Researcher: What stands out at this site is an acidic side chain, an aspartate on a loop, with greasy residues close by. The target is a nickel superoxide dismutase from a bacterial candidate phylum, and the binder is a nanobody. Here are the two starting sequences.
Target: MIRIIERLIGEPRTVYAHCDIPCGIYKTQPSLTAAETVEMMTQKILALPIDGTPQEVLQARNSFVRMVMVKEEHAELCKRELLILWTDYFKPEHLKQFPDLHEKVWAATKLCSKNKREVNLDAAKELKAAVSEIADIFEKTHEAEHSH
Starting nanobody: EVQLLESGGGLVQAGDSLRLSCAASGRTSSIIVDGWFRQAPGKEREFVAAIQRIGGRTYYADSVKGRFTISRDNAKNTVYLQMNSLKPEDTAIYYCAAITTLRSITVRREEYYSYWGQGTQVTVSS

Predicted structure:
């Protein structure tokens, strides 16, 4: 009951997250959660049984495909959410304070692509770190705007 | 590149225990599976045990189940083979090895292991 009500109340917010006009609803949590999901799926894939009975191997193959699909989906979601912040939230004045912002966003989106192509736990950890850095920049620029 | 170095071999009596160690260095984050193989004189190299880096799932040859235990210390990048109730037929050069690619369809065949140590001698006397 309570979860159904919370779901209904929460759904309208996603429509407004993609607007070009700054409306104060930009968030970093979607990209952070997506990056965390990429790492989690990478860990789960690497923990799957390599060897076993034919039935166990078949089950592991099925799990592998499902985990890869989730990793692919969330690496793409992470990239999309970062690009929305980069094009729709960040402004030229932010580059004065954070002159390497474009480089950081570029690197993070390239890490999203790398994590789609590879099962690589180090690459997943690098992605999380890169997304966290961008989230920190967002918070600093967002706090400065609210101090007035 | 990965470098592997075994230690802990020696001469022991039947029924004794011995612990082998395998220290890994280099690009150790690429390792997916750590394994142990052994080769007795005049015999082909055979699988002994393996452990998955993520999840810790273990695999054993039937000849060593219940007597040998593979384990790993992630902080030290070291894999151990605890060998209990040793028999003369356990006499061999013991090699540690690593799988670094996802193309493996079993942990029990040596052709899937990309990196190998130099080996350590274990001799079990009557």
């Amino acid at each position: 009951m309570i979860r159904i009500i919370e779901r209904l109340i929460g759904e309208p917010r996603t429509v407004y997250a993609h607007c070009d006009i700054p409306c104060g609803i930009y968030k970093t949590q979607p990209s952070l959660t997506a990056a965390e999901t990429v790492e989690m799926m990478t860990q789960k894939i690497l923990a799957l049984p390599i060897d076993g009975t034919p039935q166990e191997v078949l089950q592991a193959r099925n799990s592998f495909v499902r985990m890869v699909m989730v990793k692919e989906e969330h690496a793409e979601l992470c990239k999309r959410e970062l690009l929305i912040l980069w094009t729709d939230y960040f402004k030229p004045e932010h580059l004065k304070q954070f002159p390497d912002l474009h480089e950081k966003v570029w690197a993070a989106t390239k890490l999203c692509s790398k994590n789609k192509r590879e099962v690589n736990l180090d690459a997943a950890k690098e992605l999380k770190a890169a997304v966290s850095e961008i989230a920190d920049i967002f918070e600093k620029t967002h706090e400065a705007e609210h101090s007035h | 590149e990965v470098q592997l170095l075994e230690s802990g071999g020696g001469l022991v009596q039947a029924g004794d225990s011995l612990r082998l160690s395998c220290a890994a260095s280099g690009r150790t984050s690429s390792i997916i599976v750590d394994g142990w193989f052994r080769q007795a004189p005049g015999k082909e190299r055979e699988f002994v045990a393996a452990i998955q880096r993520i999840g810790g799932r273990t695999y054993y040859a039937d000849s060593v189940k219940g007597r040998f235990t593979i384990s790993r210390d992630n902080a030290k990048n070291t894999v151990y083979l605890q060998m209990n109730s040793l028999k003369p037929e356990d006499t061999a050069i013991y090699y540690c090895a690593a799988i670094t690619t996802l193309r493996s369809i079993t942990v029990r065949r040596e052709e899937y292991y990309s990196y190998w140590g130099q080996g350590t001698q274990v001799t079990v006397s009557s």
Numbering runs sequentially along each chain, not by an antibody scheme. How does the nanobody meet that aspartate, Asp51?

Modeller: Through its third loop, CDR3: Arg108 forms a salt bridge with Asp51, and Thr106 hydrogen-bonds to it. From CDR2, Tyr59 lies against Asp51 and Gln52 reaches the neighbouring backbone, while Ile54 sits on a patch of target Gln43, Leu46 and Ala47. Nobody has made or tested any of these nanobodies; the structures and the effects on binding are all computed.

Researcher: The first step is a single edit in CDR2, Q52L. What happens?

Modeller: It is predicted to destabilize the complex strongly. Gln52 hydrogen-bonds to the backbone of target Leu46 and Leu48 and rests on Ile50. Leu52 has no reliably predicted position. Leucine is about as large but cannot hydrogen-bond through its side chain, which probably explains the loss.

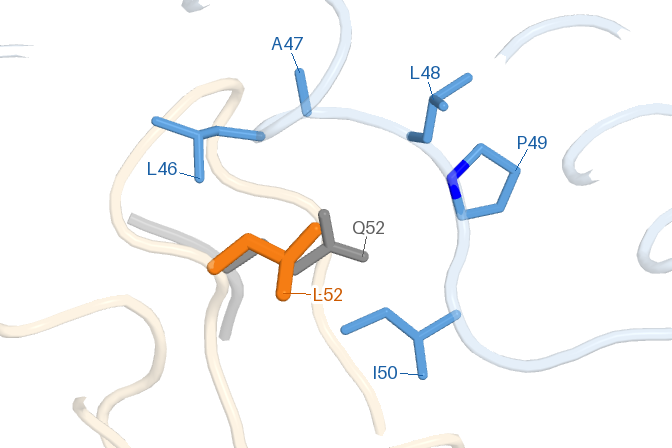
Q52L, with the old side chain in gray, the new one in orange and target residues Leu46, Ala47, Leu48, Pro49 and Ile50 in blue. The close-ups each come from a single predicted structure, whose polar contacts are dashed; the description keeps to bonds found in a majority of the models.

Researcher: The next step combines Q52E and R57M in CDR2 with I105T and R108P in CDR3.

Modeller: Together they are predicted to destabilize the complex by a wide margin. Before the edits, Gln52 holds the Leu46 and Leu48 backbone, Arg57 covers Pro49, Ile105 grazes Ile50 and Arg108 pairs with Asp51. None of the replacements is placed with confidence. Losing the positive charge opposite Asp51 may contribute, but the four effects can't be separated.

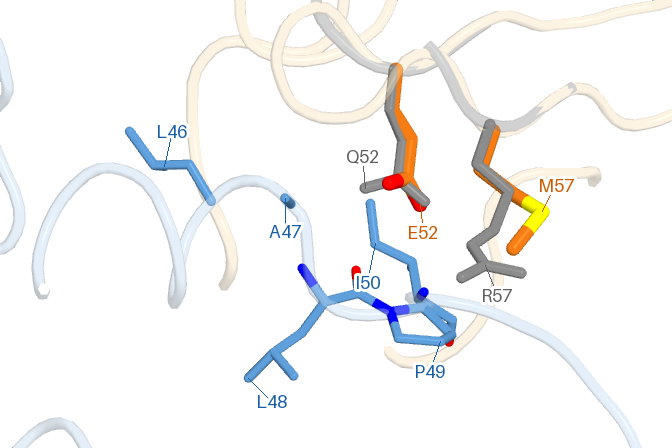
Q52E and R57M, laid onto the earlier design's pose, near target residues Leu46, Ala47, Leu48, Pro49 and Ile50.

Researcher: Now Y59E alone, at the CDR2 residue beside Asp51.

Modeller: A large loss: Y59E is predicted to destabilize the complex. Tyr59 hydrogen-bonds to the backbone of Ile50 and lies along Asp51, whereas the model gives no dependable position for Glu59. A second negative charge near Asp51 would likely be repelled.

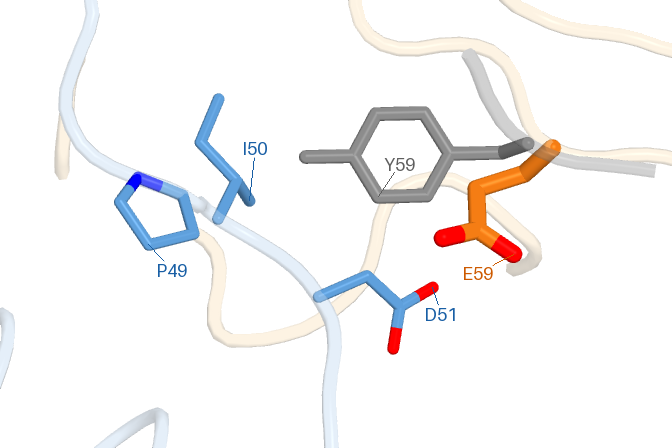
Y59E, with target residues Pro49, Ile50 and Asp51.

Researcher: And T106M, in CDR3?

Modeller: This edit is predicted to destabilize the complex, though less severely. Thr106 gives Asp51 a hydrogen bond. Met106 is not confidently placed, and its side chain is a poor hydrogen-bonding partner for an acid, which is a plausible reason.

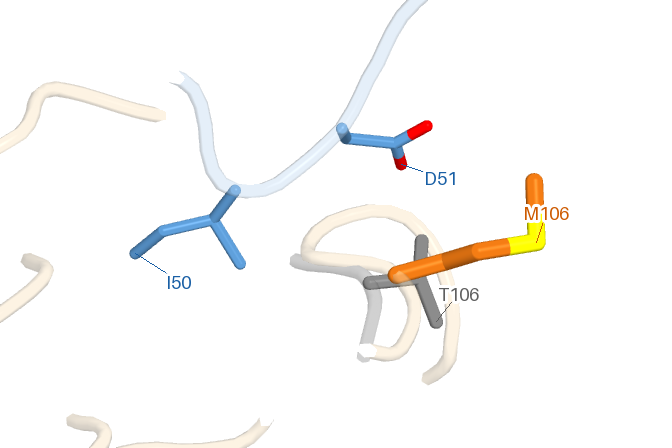
T106M, with target residues Ile50 and Asp51.

Researcher: Next is R108Y, again facing Asp51.

Modeller: R108Y is predicted to destabilize the complex, and the incumbent is still the starting design. Tyr108 does lie against Asp51, and Gln52 even picks up a hydrogen bond to the Ile50 backbone. Those contacts apparently don't make up for the lost salt bridge; tyrosine has no positive charge to offer the aspartate.

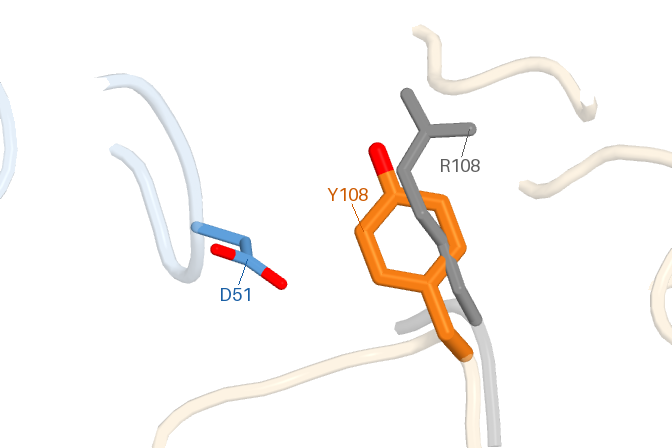
R108Y, with target residue Asp51.

Researcher: The following step has four edits: I54V, G55R and R57Q in CDR2, and R108Q in CDR3.

Modeller: The set is predicted to destabilize the complex strongly. In the incumbent, Ile54 covers Gln43, Leu46 and Ala47, Gly55 lightly meets Ala47, Arg57 covers Pro49 and Arg108 pairs with Asp51. No new side chain has a trustworthy position. Bulk at 55 and a missing charge at 108 are both possible causes, and this step can't tell them apart.

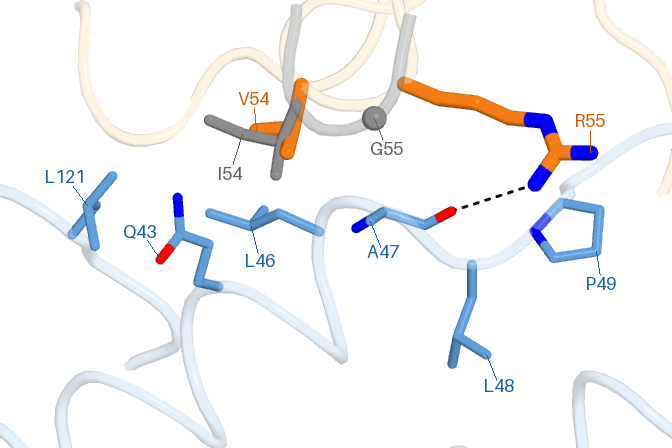
I54V and G55R, with target residues Gln43, Leu46, Ala47, Leu48, Pro49 and Leu121.

Researcher: Then V33N in CDR1, together with L102T, S104W and T106P in CDR3.

Modeller: Again the complex is predicted to be destabilized, and heavily. Val33 and Ser104 only brush Ile50, Leu102 sits against target Val119, and Thr106 hydrogen-bonds to Asp51. The model is unsure where any of the four replacements go. Proline's side chain can't replace threonine's hydrogen bond, but that is only one candidate among four edits.

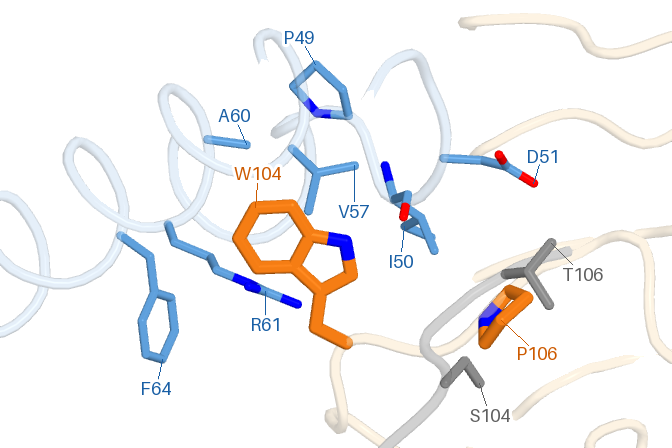
S104W and T106P, laid onto the earlier design's pose, near target residues Pro49, Ile50, Asp51, Val57, Ala60, Arg61 and Phe64.

Researcher: Position 104 comes up by itself in the next step, as S104A.

Modeller: S104A is predicted to stabilize the complex, so it is carried forward and the incumbent now has Ala104. The contact hardly changes: serine and alanine both touch Ile50 only lightly. Alanine may suit this greasy neighbour better because it has no polar group to satisfy.

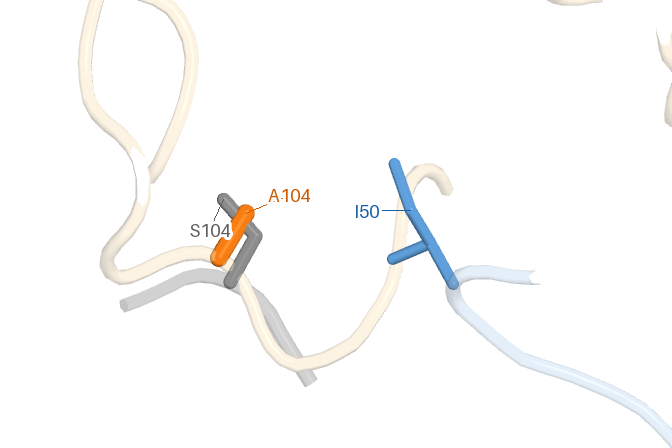
S104A, with target residue Ile50.

Researcher: With Ala104 in place, what does Y59S do?

Modeller: It is predicted to destabilize the complex, so Tyr59 stays. Ser59 grazes Asp51 and no longer hydrogen-bonds to the Ile50 backbone; Gln52 also loses its hydrogen bond to the Leu46 backbone. Serine is polar but probably too small to fill tyrosine's place.

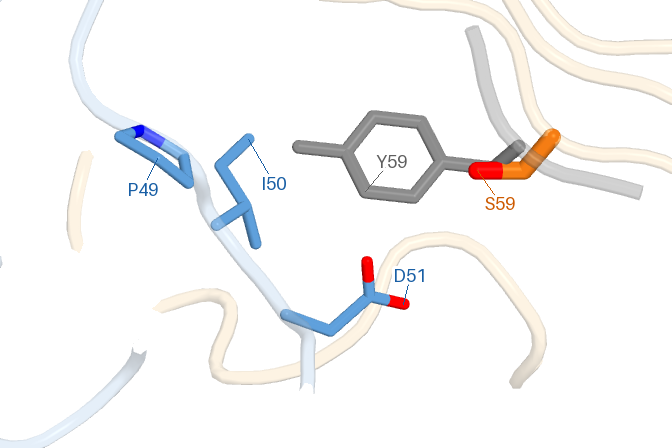
Y59S, with target residues Pro49, Ile50 and Asp51.

Researcher: R57L is next, in CDR2.

Modeller: R57L is predicted to leave the stability of the complex about the same, and the incumbent keeps Arg57. Both side chains lie against Pro49. That suggests the contact depends on the side chain's bulk more than its charge.

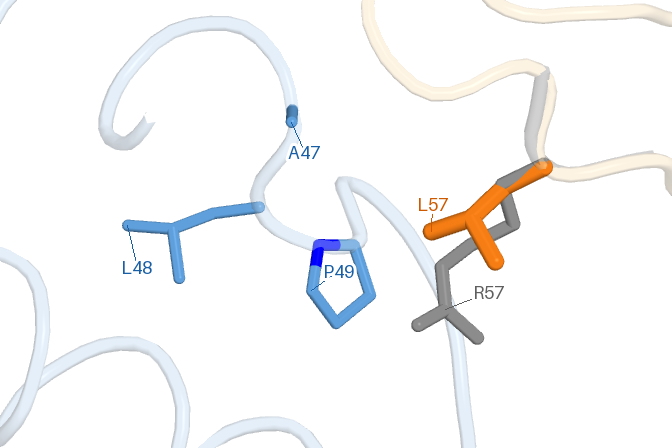
R57L, with target residues Ala47, Leu48 and Pro49.

Researcher: Four edits follow: V33M in CDR1, with Q52M, R57F and Y59G in CDR2.

Modeller: This combination is predicted to destabilize the complex by a large margin. Val33 had a slight contact with Ile50, Gln52 and Tyr59 had hydrogen bonds to the loop backbone, and Arg57 covered Pro49. All four new side chains lack a confident placement. Methionine and glycine can't supply the side-chain hydrogen bonds of Gln52 and Tyr59, a likely part of the trouble, though the step doesn't isolate it.

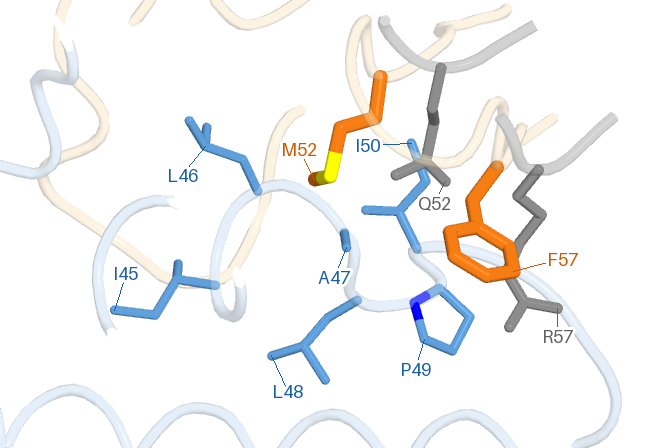
Q52M and R57F, with target residues Ile45, Leu46, Ala47, Leu48, Pro49 and Ile50.

Researcher: What about I54K, in the middle of CDR2?

Modeller: I54K is predicted to destabilize the complex. Lys54 still covers Leu46 and Ala47 but gives up Gln43. Elsewhere, Ile32 gains contact with Leu46, while the backbone of Val107 loses a hydrogen bond to Asp51. A charged side chain is probably a poor fit for this largely greasy patch.

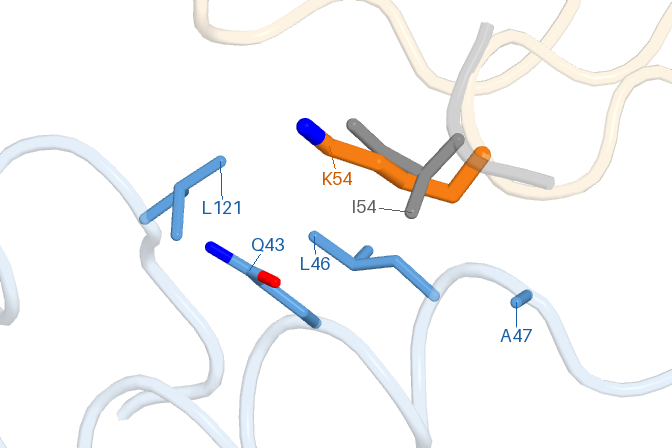
I54K, with target residues Gln43, Leu46, Ala47 and Leu121.

Researcher: The next step moves to CDR1, with D34T.

Modeller: D34T is predicted to stabilize the complex. The incumbent now carries Thr34 as well as Ala104. Neither Asp34 nor Thr34 has a steady contact with the target, so the contacts don't explain the gain.

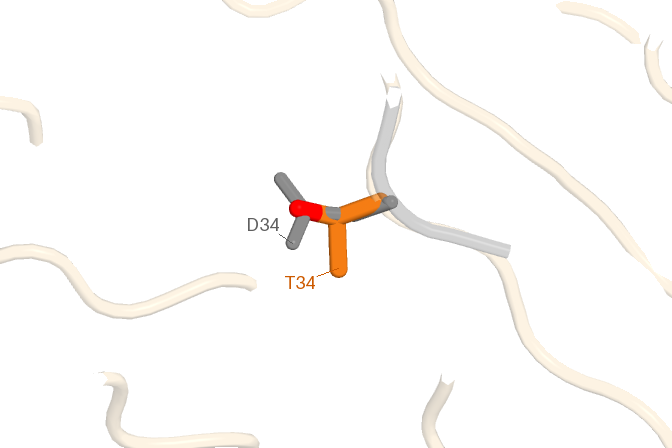
D34T, with no target residue close enough to be drawn.

Researcher: From there, S29M and I32M in CDR1 are combined with G55A in CDR2 and R108N in CDR3.

Modeller: Those four are predicted to destabilize the complex strongly. Ser29 hydrogen-bonds to target Asp122; Ile32 skims Ile50 and Gly55 skims Ala47. In this incumbent's model, Arg108 also touches Asp51 only lightly. The replacements can't be placed with confidence. Methionine at 29 gives up a polar partner for Asp122, a possible reason, but the blame can't be assigned.

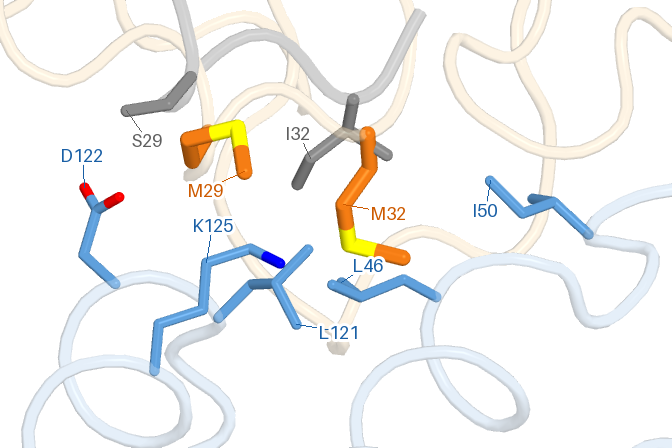
S29M and I32M, with target residues Leu46, Ile50, Leu121, Asp122 and Lys125.

Researcher: Another group: V33A in CDR1, I54V in CDR2, and R109K and E110P in CDR3.

Modeller: As a group they are predicted to stabilize the complex, and all four join the incumbent. Ala33 still grazes Ile50, and Val54 keeps Gln43, Leu46 and Ala47. Positions 109 and 110 have no steady target contact before or after. With the contacts so alike, they offer no clear reason for the gain.

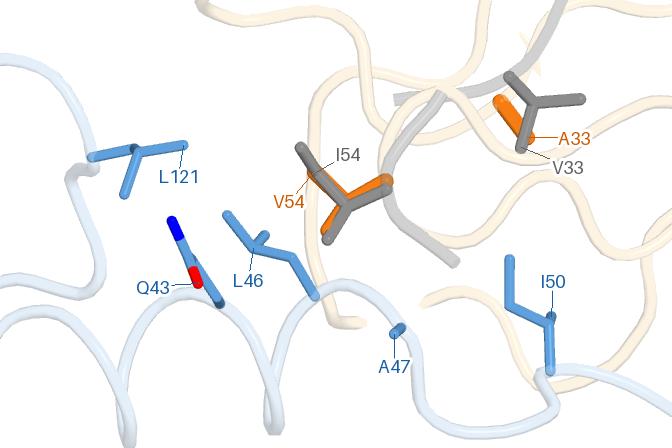
I54V and V33A, with target residues Gln43, Leu46, Ala47, Ile50 and Leu121.

Researcher: Now A104Y, on that incumbent.

Modeller: It is predicted to destabilize the complex, even though Tyr104 gains contacts: a hydrogen bond to the Ile45 backbone, and packing against Leu48 and Phe64. The contact list doesn't explain this. Fitting so large a side chain may carry a cost that the list doesn't show.

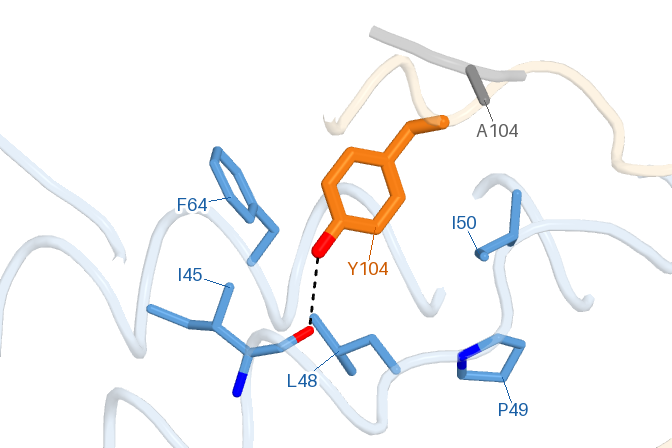
A104Y, with the old binder laid onto the new pose, near target residues Ile45, Leu48, Pro49, Ile50 and Phe64.

Researcher: And V54I, which puts isoleucine back?

Modeller: V54I is predicted to make little difference to the stability of the complex, and Val54 is kept. Ile54 covers Gln43 and Leu46 but no longer Ala47. Both are compact and greasy, which likely explains the tie. It also suggests that I54V contributed little by itself to the gain of its group.

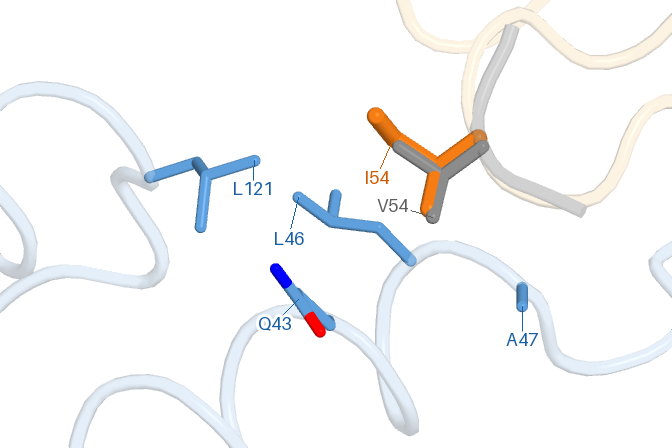
V54I, with target residues Gln43, Leu46, Ala47 and Leu121.

Researcher: Which design stands at the end?

Modeller: The incumbent with V33A, D34T, I54V, S104A, R109K and E110P. Compared with the starting design, these edits together are predicted to stabilize the complex by a large margin.
Final nanobody: EVQLLESGGGLVQAGDSLRLSCAASGRTSSIIATGWFRQAPGKEREFVAAIQRVGGRTYYADSVKGRFTISRDNAKNTVYLQMNSLKPEDTAIYYCAAITTLRAITVRKPEYYSYWGQGTQVTVSS

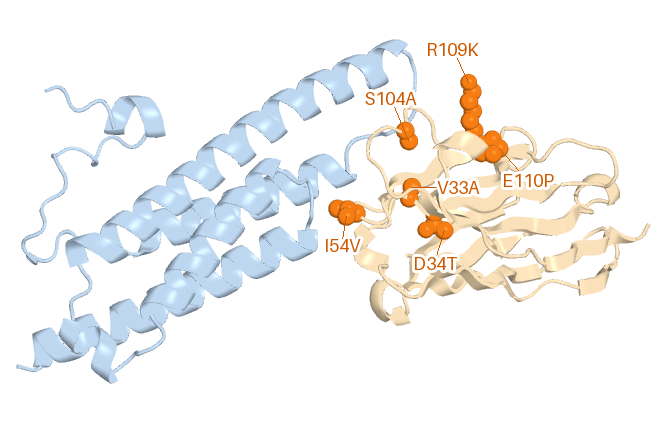
The whole final complex, with the target in pale blue, the nanobody in pale orange and the side chains that differ from the start as orange spheres.

Researcher: So what does this target want from a binder?

Modeller: The predictions favor polar, well-matched side chains around the loop from Leu48 to Asp51, and a compact greasy one beside it. At 52 they favor glutamine, which reaches the backbone; leucine fails alone. At 59 they favor tyrosine, since glutamate and serine each do worse. Asp51 favors threonine at 106 over methionine, and arginine at 108 over tyrosine; the other replacements at 108 failed only in groups, so they are weaker evidence.

At 54, valine and isoleucine are about equal and lysine is worse. Position 57 is more tolerant: arginine and leucine tie over Pro49. At 104, small alanine is favored over both serine and tyrosine, so more contact isn't always better. Ser29 and Leu102 touch Asp122 and Val119, but they changed only within failing groups, so their importance is unproven. Thr34 helps without touching the target, for reasons the contacts don't show.

What the predictions advise against is negative charge beside Asp51, positive charge on the greasy patch at 54, and giving up the hydrogen bonds to the loop backbone.